Antibody mutations at the cystatin domain of mouse alpha-2-HS-glycoprotein

The target is a fetuin-A-type cystatin domain of mouse alpha-2-HS-glycoprotein, a plasma protein also called fetuin-A. The site spans a face of beta strands, an adjoining loop and the N-terminal segment of the sequence shown.

Target sequence: KLCPRCPLLTPFNDTNVVHTVNTALAAFNTQNNGTYFKLVEISRAQNVPLPVSTLVEFVIAATDCTAKEVTDPAKCNLLAEKQHGFCKANLMHNLGGEEVSVACKLF

Starting antibody Fv: VH: QVQLVQSGAEVKKPGASVKVSCKGSGYTFTDYTLHWVRQAPGQRLEWIGEINPEWGFTKYNQKFKGRVTLTVDISASTAYMELSSLRSEDTAVYYCARINGDGAFDIWGQGTLVTVSS VL: DVVMTQSPLSLPVTPGEPASISCRSSQSLLYKDGYNILNWYLQKPGQSPQLLIYGASNRASGVPDRFSGSGSGTDFTLKISRVEAEDVGVYYCMQSIQYPITFGQGTKVEIK

Predicted structure:
Amino acid sequence: KLCPRCPLLTPFNDTNVVHTVNTALAAFNTQNNGTYFKLVEISRAQNVPLPVSTLVEFVIAATDCTAKEVTDPAKCNLLAEKQHGFCKANLMHNLGGEEVSVACKLF
Amino acid sequence: QVQLVQSGAEVKKPGASVKVSCKGSGYTFTDYTLHWVRQAPGQRLEWIGEINPEWGFTKYNQKFKGRVTLTVDISASTAYMELSSLRSEDTAVYYCARINGDGAFDIWGQGTLVTVSS
Amino acid sequence: DVVMTQSPLSLPVTPGEPASISCRSSQSLLYKDGYNILNWYLQKPGQSPQLLIYGASNRASGVPDRFSGSGSGTDFTLKISRVEAEDVGVYYCMQSIQYPITFGQGTKVEIK
Repeated sequence: KLCPRCPLLTPFNDTNVVHTVNTALAAFNTQNNGTYFKLVEISRAQNVPLPVSTLVEFVIAATDCTAKEVTDPAKCNLLAEKQHGFCKANLMHNLGGEEVSVACKLF
Repeated sequence: QVQLVQSGAEVKKPGASVKVSCKGSGYTFTDYTLHWVRQAPGQRLEWIGEINPEWGFTKYNQKFKGRVTLTVDISASTAYMELSSLRSEDTAVYYCARINGDGAFDIWGQGTLVTVSS
Repeated sequence: DVVMTQSPLSLPVTPGEPASISCRSSQSLLYKDGYNILNWYLQKPGQSPQLLIYGASNRASGVPDRFSGSGSGTDFTLKISRVEAEDVGVYYCMQSIQYPITFGQGTKVEIK
């Protein structure tokens, strides 16, 4: 199905997609004053050319770290009895920088 | 034929709410973000906000400070704009418009006059 | 917010003569690769706006070649080489590079 003037699905290794997921996950971990979550996978991504924004869906999982105390995320291990989250995020460009909106459902 | 068809004119008192509908046809509704724009008498066009039907994301002009809510019913190919706590300054023609990949509104609804009077 | 300023606000014209409308933005609308995110619309009397020009200089489908757009950065111009009676209405410029999307004040073109 072609839509010549619609946003196109974007490869998950796209620089904007990776940046968006990292920004959104950091924002979620900052707001979520508890368990530190790490990215498991990106499930959907789309660059919107104008107004410029990047839309992502991704899966996160709980680690053995807490968000307030983490200093080296690489040393945080995923928990065997995984609490997961499904997240949607939108990274938008505004005057003076970027604005991220992230919402995650934990299960 | 690609078109956006809006609900009819409304007369409201200050403090009430209004909900305007915008039905898309002739294209895949979820492929395009829908925007709402208003035009008060003798005034310029003013952007209200947008809704992405596929992803569910919204973005609002801060001038409306949470008085506006945008929703979609994908199965009906219809978007809705609800504006609450109406003031006389909200008297305007309200348009829905489809944005394309070039950042242009290529299809507009016919407009819905909302009159707010005591 | 990016402020869009049009001039003139009222433009009476004689049929067959050229018309020129200026639009200035408070911030650059220049995107990567020289593309400017500026659009022009015509709102004919009693009608919804219709797209004329996108990307500062690209005519929308079905728009006559007497309409042309030019400019870059913060200064843009819409020209009508020979105004026809059907061209009367209010012309608006719009930027969609940043939120919130903003429009110029409008330029009313009418036959004198």

Binder residues carry H: for the heavy chain or L: for the light chain, unprefixed residues belong to the target, and numbering is sequential along each chain. All structures and binding effects described here are computed, not measured.

In the starting design, H:W55 and H:F57 of CDR-H2 lie against the strands, flanked by salt bridges from H:E54 to R44 and from H:K59 to E99. CDR-H1 touches C3 and C6, CDR-H3 meets R5, and the light chain covers the loop around L50 and P51.

The first variant puts H:N52R, H:G101Y, H:F105L and L:S96N on the binder, and predicted binding is down against the starting design. Beforehand, H:G101 shares a backbone hydrogen bond with R5, H:N52 grazes L55, L:S96 grazes L50 and P51, and H:F105 has no lasting contact. The mutated binder cannot be placed reliably on the target, so contacts cannot explain the loss. The starting design is kept.

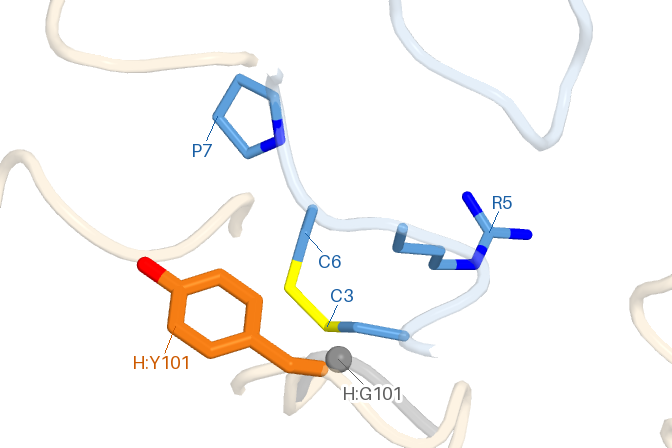
H:G101Y near C3, R5, C6 and P7, with the old binder laid onto the new pose, the old side chain in gray, the new one in orange and target residues in blue. Here and below, any dashes link polar atoms that lie close in one sampled model; the description keeps to bonds found in a majority of the models.

Once H:L34M, H:E54D, H:G101Y and L:S96D are in the sequence, predicted affinity is much higher. In CDR-L3, L:D96 forms a salt bridge with R5 that serine cannot offer. In CDR-H3, H:Y101 keeps the backbone bond to R5 and lays its ring against C3, C6 and P7. H:D54 preserves the R44 bridge, and H:M34 stays off the target. The pose shifts, bringing H:I99 against R5 while H:D31 leaves the cysteines. The new charge pair and ring packing plausibly both help, though neither is isolated here. All four mutations are carried forward.

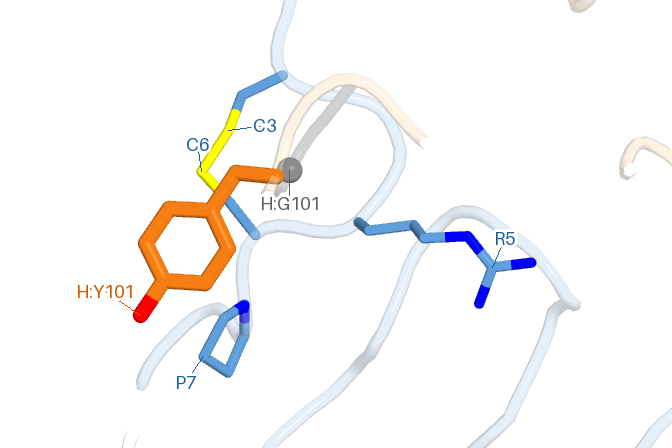
H:G101Y with C3, R5, C6 and P7, the old binder superimposed on the new pose.

H:T33D with L:Y99F makes essentially no difference to modelled complex formation. H:D33 in CDR-H1 gains a salt bridge to R5 where threonine had no stable contact, and L:F99 rests on P51 and M92 as the tyrosine did. A further acid may add little when R5 is already paired. Neither mutation is retained.

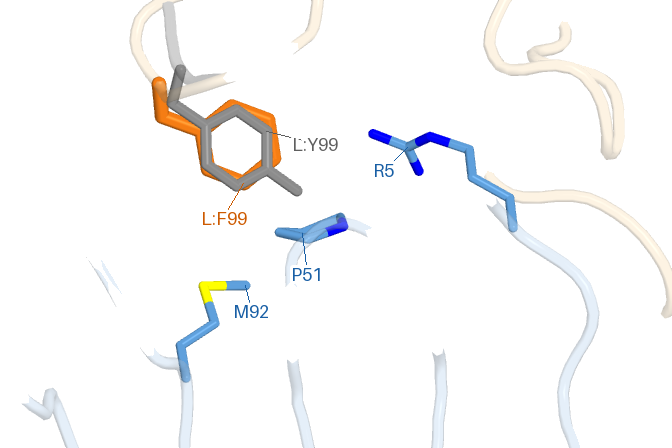
L:Y99F with target residues R5, P51 and M92.

With L:D96Q and L:I97Y on the binder, predicted binding is sharply down against the best design so far. Neutral glutamine reduces the R5 salt bridge to a hydrogen bond, while L:Y97 settles against L50, which isoleucine only brushed. H:E50 picks up a bridge to R5, but H:W55 loses its hydrogen bond to Q46. The missing charge at L:96 is a likely cause, although the tyrosine may share responsibility. The pair is dropped.

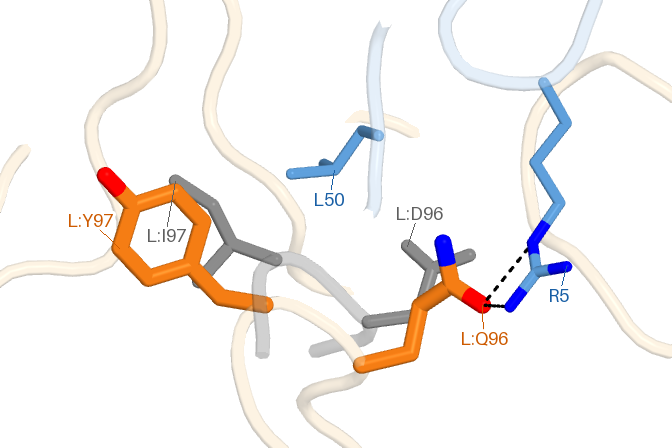
L:D96Q and L:I97Y beside R5 and L50.

Once H:Y32L is in the sequence, affinity is expected to be about unchanged. In the current pose, neither side chain at this CDR-H1 position holds a contact with the target, which probably explains the tolerance. The tyrosine stays.

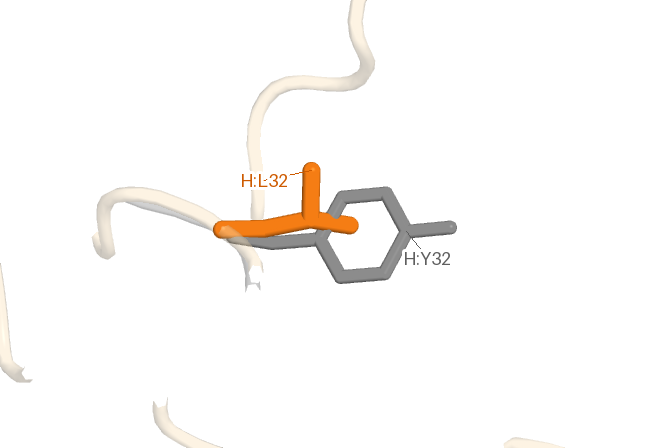
H:Y32L, with no target residue near enough to draw.

H:K59W has no clear consequence for computed complex formation. The lysine's salt bridge with E99 gives way to an indole lying against N90, M92 and E99. Added surface contact may offset the lost charge pair, and the mutation is not carried forward.

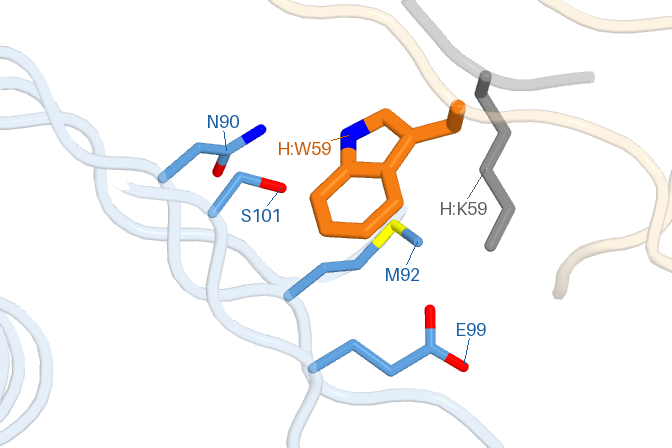
H:K59W among N90, M92, E99 and S101.

L:D96S alone on the binder takes predicted binding far below the best design so far. The restored serine loses the R5 salt bridge and only skims P51. The pose shifts, separating H:I99 from R5, H:Y101 from C3 and H:F57 from S101, and a substitute bridge from H:D102 to R5 does not compensate. This single change isolates the value of L:D96, which appears to anchor the wider interface and is kept.

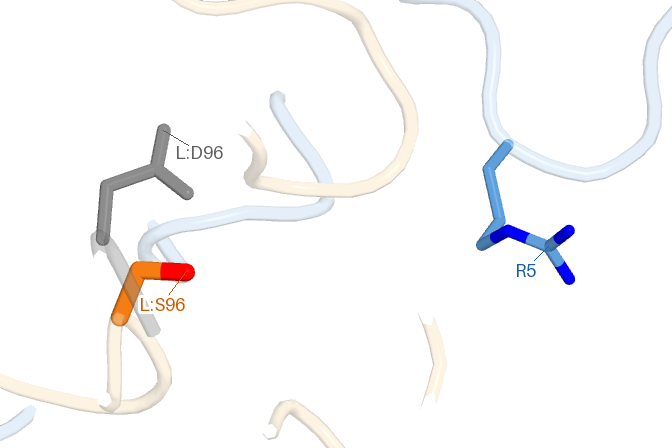
L:D96S next to target R5.

With H:Y101F in the sequence, predicted affinity is about the same. Phenylalanine retains the packing against C3 and C6 and the backbone bond to R5, though it no longer reaches P7. The hydroxyl therefore seems dispensable on this nonpolar patch. The design continues with tyrosine.

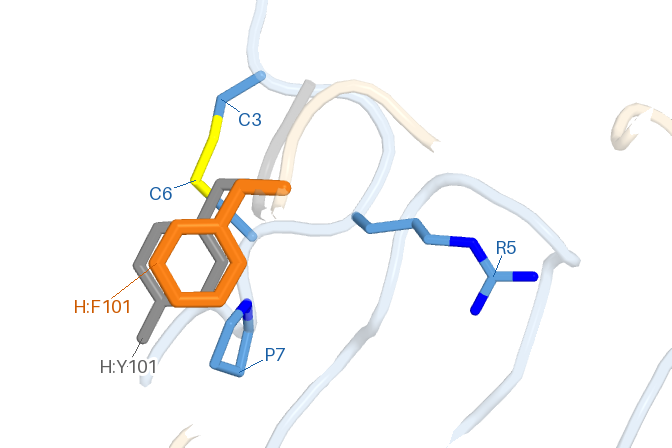
H:Y101F alongside C3, R5, C6 and P7.

For H:T33E, H:I99S, H:G103T and L:I37F together, the modelled consequence is a large loss in complex formation. Before the change, H:I99 lies against R5, H:G103 grazes it, L:I37 contacts P4 and L50, and H:T33 has no regular partner. No dependable pose emerges afterward, so lost packing or crowding around P4 and R5 is only a conjecture. The variant is set aside.

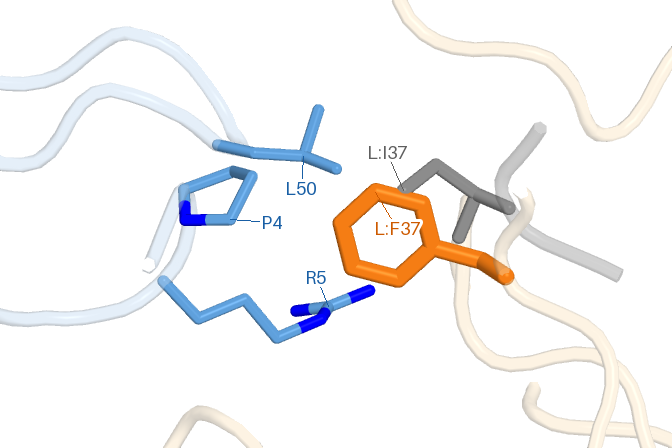
L:I37F with P4, R5 and L50.

H:I99L and L:I101Y on the binder bring predicted binding up against the best design so far. Leucine packs against R5 as isoleucine did, while L:Y101 in CDR-L3 adds a hydrogen bond to R5 from a position that had no persistent contact. An extra polar partner for the arginine is a reasonable explanation, but the leucine's shape may also contribute. Both are carried forward.

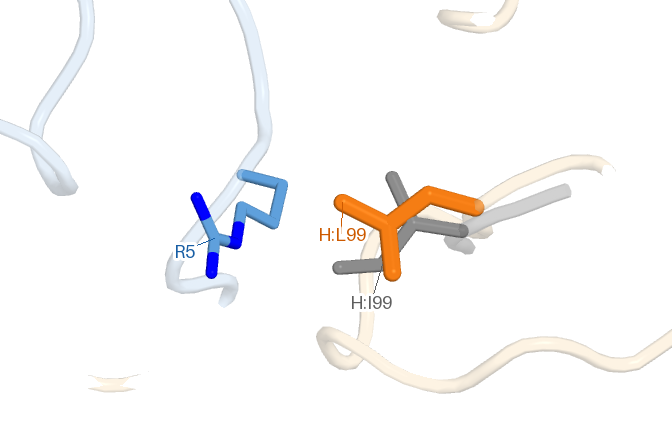
H:I99L beside target R5.

Once H:T33S, H:N100T, L:I37L and L:D96N are in the sequence, computed affinity is much lower. Going in, L:D96 holds R5 by a salt bridge and a backbone hydrogen bond, L:I37 touches P4 and L50, and the two heavy-chain residues make little or no contact. The new pose is too uncertain to interpret. Removing the L:96 charge fits the earlier losses, without excluding the other mutations as causes. None is kept.

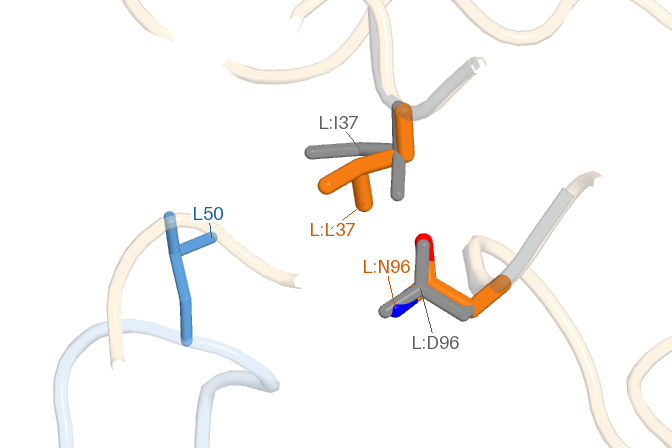
L:I37L and L:D96N near L50, the old binder overlaid on the new pose.

The predicted effect of H:D54S, H:Y101W, H:D102I and L:K32F on complex formation is a large loss. H:S54 offers R44 only hydrogen bonds in place of a salt bridge. H:W101 still covers C3, C6 and P7, while H:102 and L:32 remain marginal contacts near P4 and L2. Elsewhere, L:I37 loses P4. The missing charge opposite R44 or the bulk of tryptophan could be responsible, and the set is discarded.

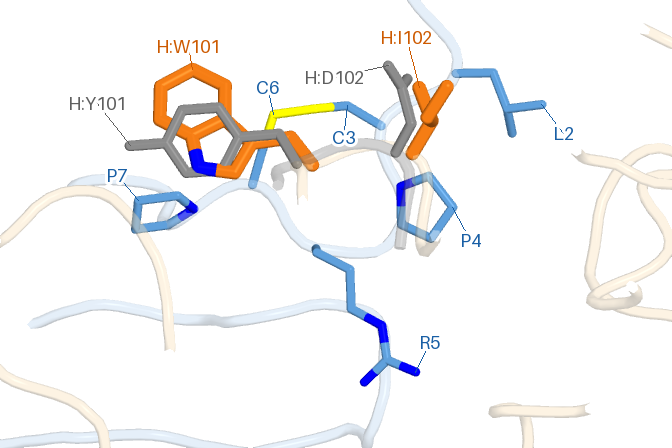
H:Y101W and H:D102I along the target segment from L2 to P7.

With L:Y99F and L:Y101I on the binder, modelled binding is down against the best design so far. Isoleucine gives up the hydrogen bond to R5, and L:F99 keeps P51 but loses M92. Since L:Y99F was tolerated in an earlier pair, suspicion falls on the lost bond, though the M92 contact may matter too. Both tyrosines stay.

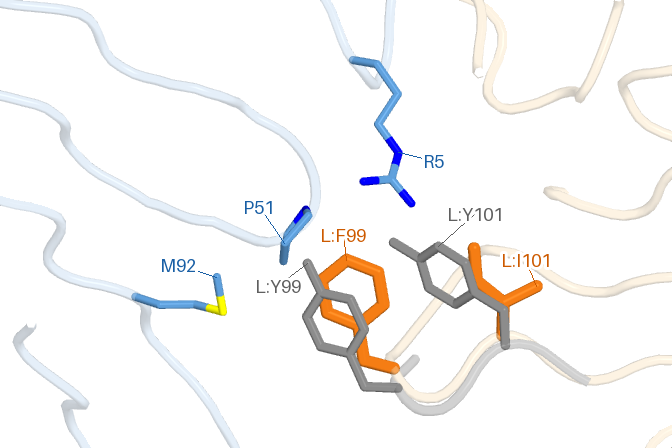
L:Y99F and L:Y101I with R5, P51 and M92.

Once H:D102V is in the sequence, expected affinity is essentially unchanged. Aspartate and valine alike only brush P4, suggesting that this CDR-H3 side chain contributes little in the present pose. The aspartate remains.

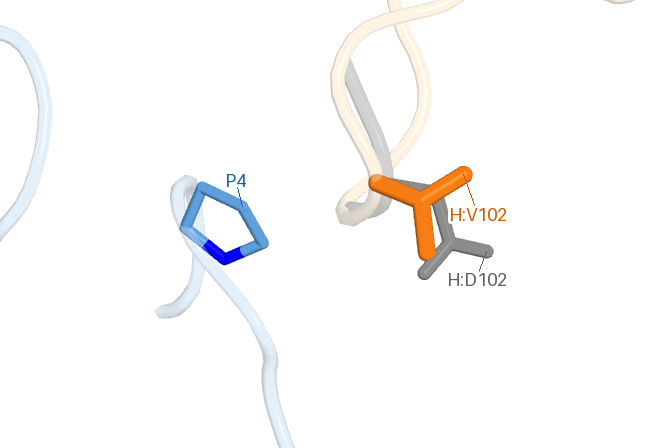
H:D102V near target P4.

H:F57L with L:Y99M produces a large loss in computed complex formation. H:F57 spreads across L55, K88, A89, N90 and S101, whereas leucine reaches only N90. Methionine at L:99 loses hold of P51 and M92, and the H:K59 bridge to E99 also disappears. Flat rings seem to cover these surfaces better than aliphatic chains, although the two effects cannot be separated. Neither mutation is adopted.

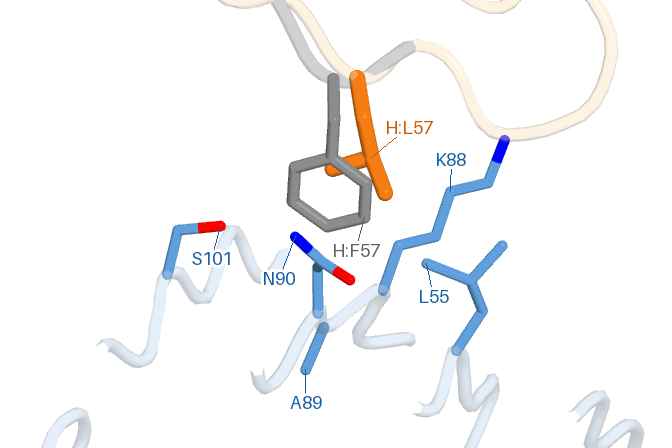
H:F57L with L55, K88, A89, N90 and S101.

H:W55Y, H:Y101M, H:D102Y and L:Y35I on the binder send predicted binding far below the best design so far. H:Y55 still hydrogen bonds to Q46 and now touches K88, but lacks the tryptophan's packing against R44, Q46 and V56. H:M101 loses P7 and L:I35 loses P4, while H:Y102 gains C3. H:D54 also comes close to the like-charged E57. Reduced aromatic coverage and repulsion may both contribute, and the variant is dropped.

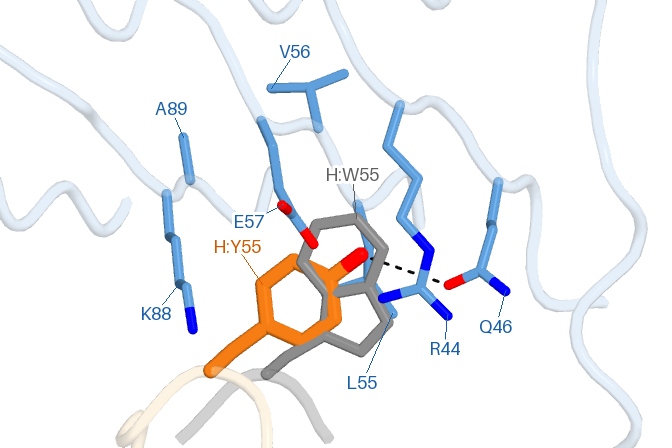
H:W55Y among R44, Q46, L55, V56, E57, K88 and A89.

Once L:Y31W is in the sequence, predicted affinity is slightly higher. This CDR-L1 position keeps its contacts with P4 and L50, and the larger indole extends to P49. Aromatic rings pack well against proline, which may account for the small gain. The mutation is carried forward.

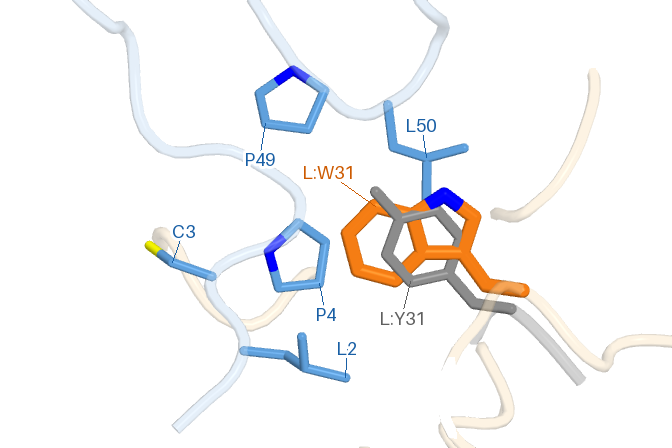
L:Y31W with L2, C3, P4, P49 and L50.

The reversions H:L99I, H:Y101G, L:W31Y and L:Y101I together give a loss in modelled complex formation. Glycine keeps the backbone bond to R5 but has no side chain to cover C3, C6 and P7. L:Y31 trades P49 for L2, L:I101 loses the hydrogen bond to R5, and H:I99 still lies against that arginine. L:D96 also loses its backbone bond to R5. The decline plausibly reflects several weakened contacts, and the reversions are not kept.

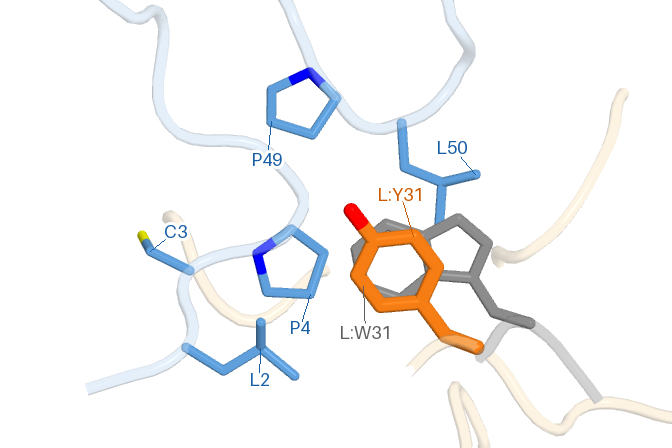
L:W31Y beside L2, C3, P4, P49 and L50.

The best design overall carries H:L34M, H:E54D, H:I99L, H:G101Y, L:Y31W, L:S96D and L:I101Y. It is predicted to bind far better than the starting design, and its interface is modelled with confidence.

Final sequence: VH: QVQLVQSGAEVKKPGASVKVSCKGSGYTFTDYTMHWVRQAPGQRLEWIGEINPDWGFTKYNQKFKGRVTLTVDISASTAYMELSSLRSEDTAVYYCARLNYDGAFDIWGQGTLVTVSS VL: DVVMTQSPLSLPVTPGEPASISCRSSQSLLWKDGYNILNWYLQKPGQSPQLLIYGASNRASGVPDRFSGSGSGTDFTLKISRVEAEDVGVYYCMQDIQYPYTFGQGTKVEIK

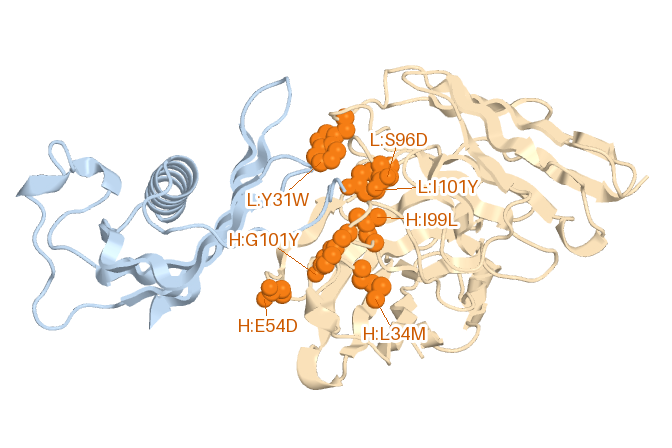
The whole final complex, with the target in pale blue, the binder in pale orange and side chains that differ from the start as orange spheres.

The predictions favor a binder that surrounds target R5. The best-supported requirement is aspartate at L:96, whose salt bridge is accompanied by a hydrogen-bonding tyrosine at L:101 and an aliphatic side chain at H:99. They also favor aromatic rings on the neighboring nonpolar surfaces: tyrosine or phenylalanine at H:101 over C3 and C6 and, by a small margin, tryptophan at L:31 against P4, P49 and L50. On evidence from combined mutations only, they favor keeping H:W55 and H:F57 on the strands, an acid at H:54 opposite R44, L:Y35 and L:I37 by P4, and a ring at L:99 against P51 and M92.

The changes to avoid, by the same predictions, are neutralizing L:96, even when another acid reaches R5, and replacing the interface aromatics with much smaller or aliphatic side chains. H:32, H:59 and H:102 each tolerate the single substitution tried there, with no predicted gain in binding.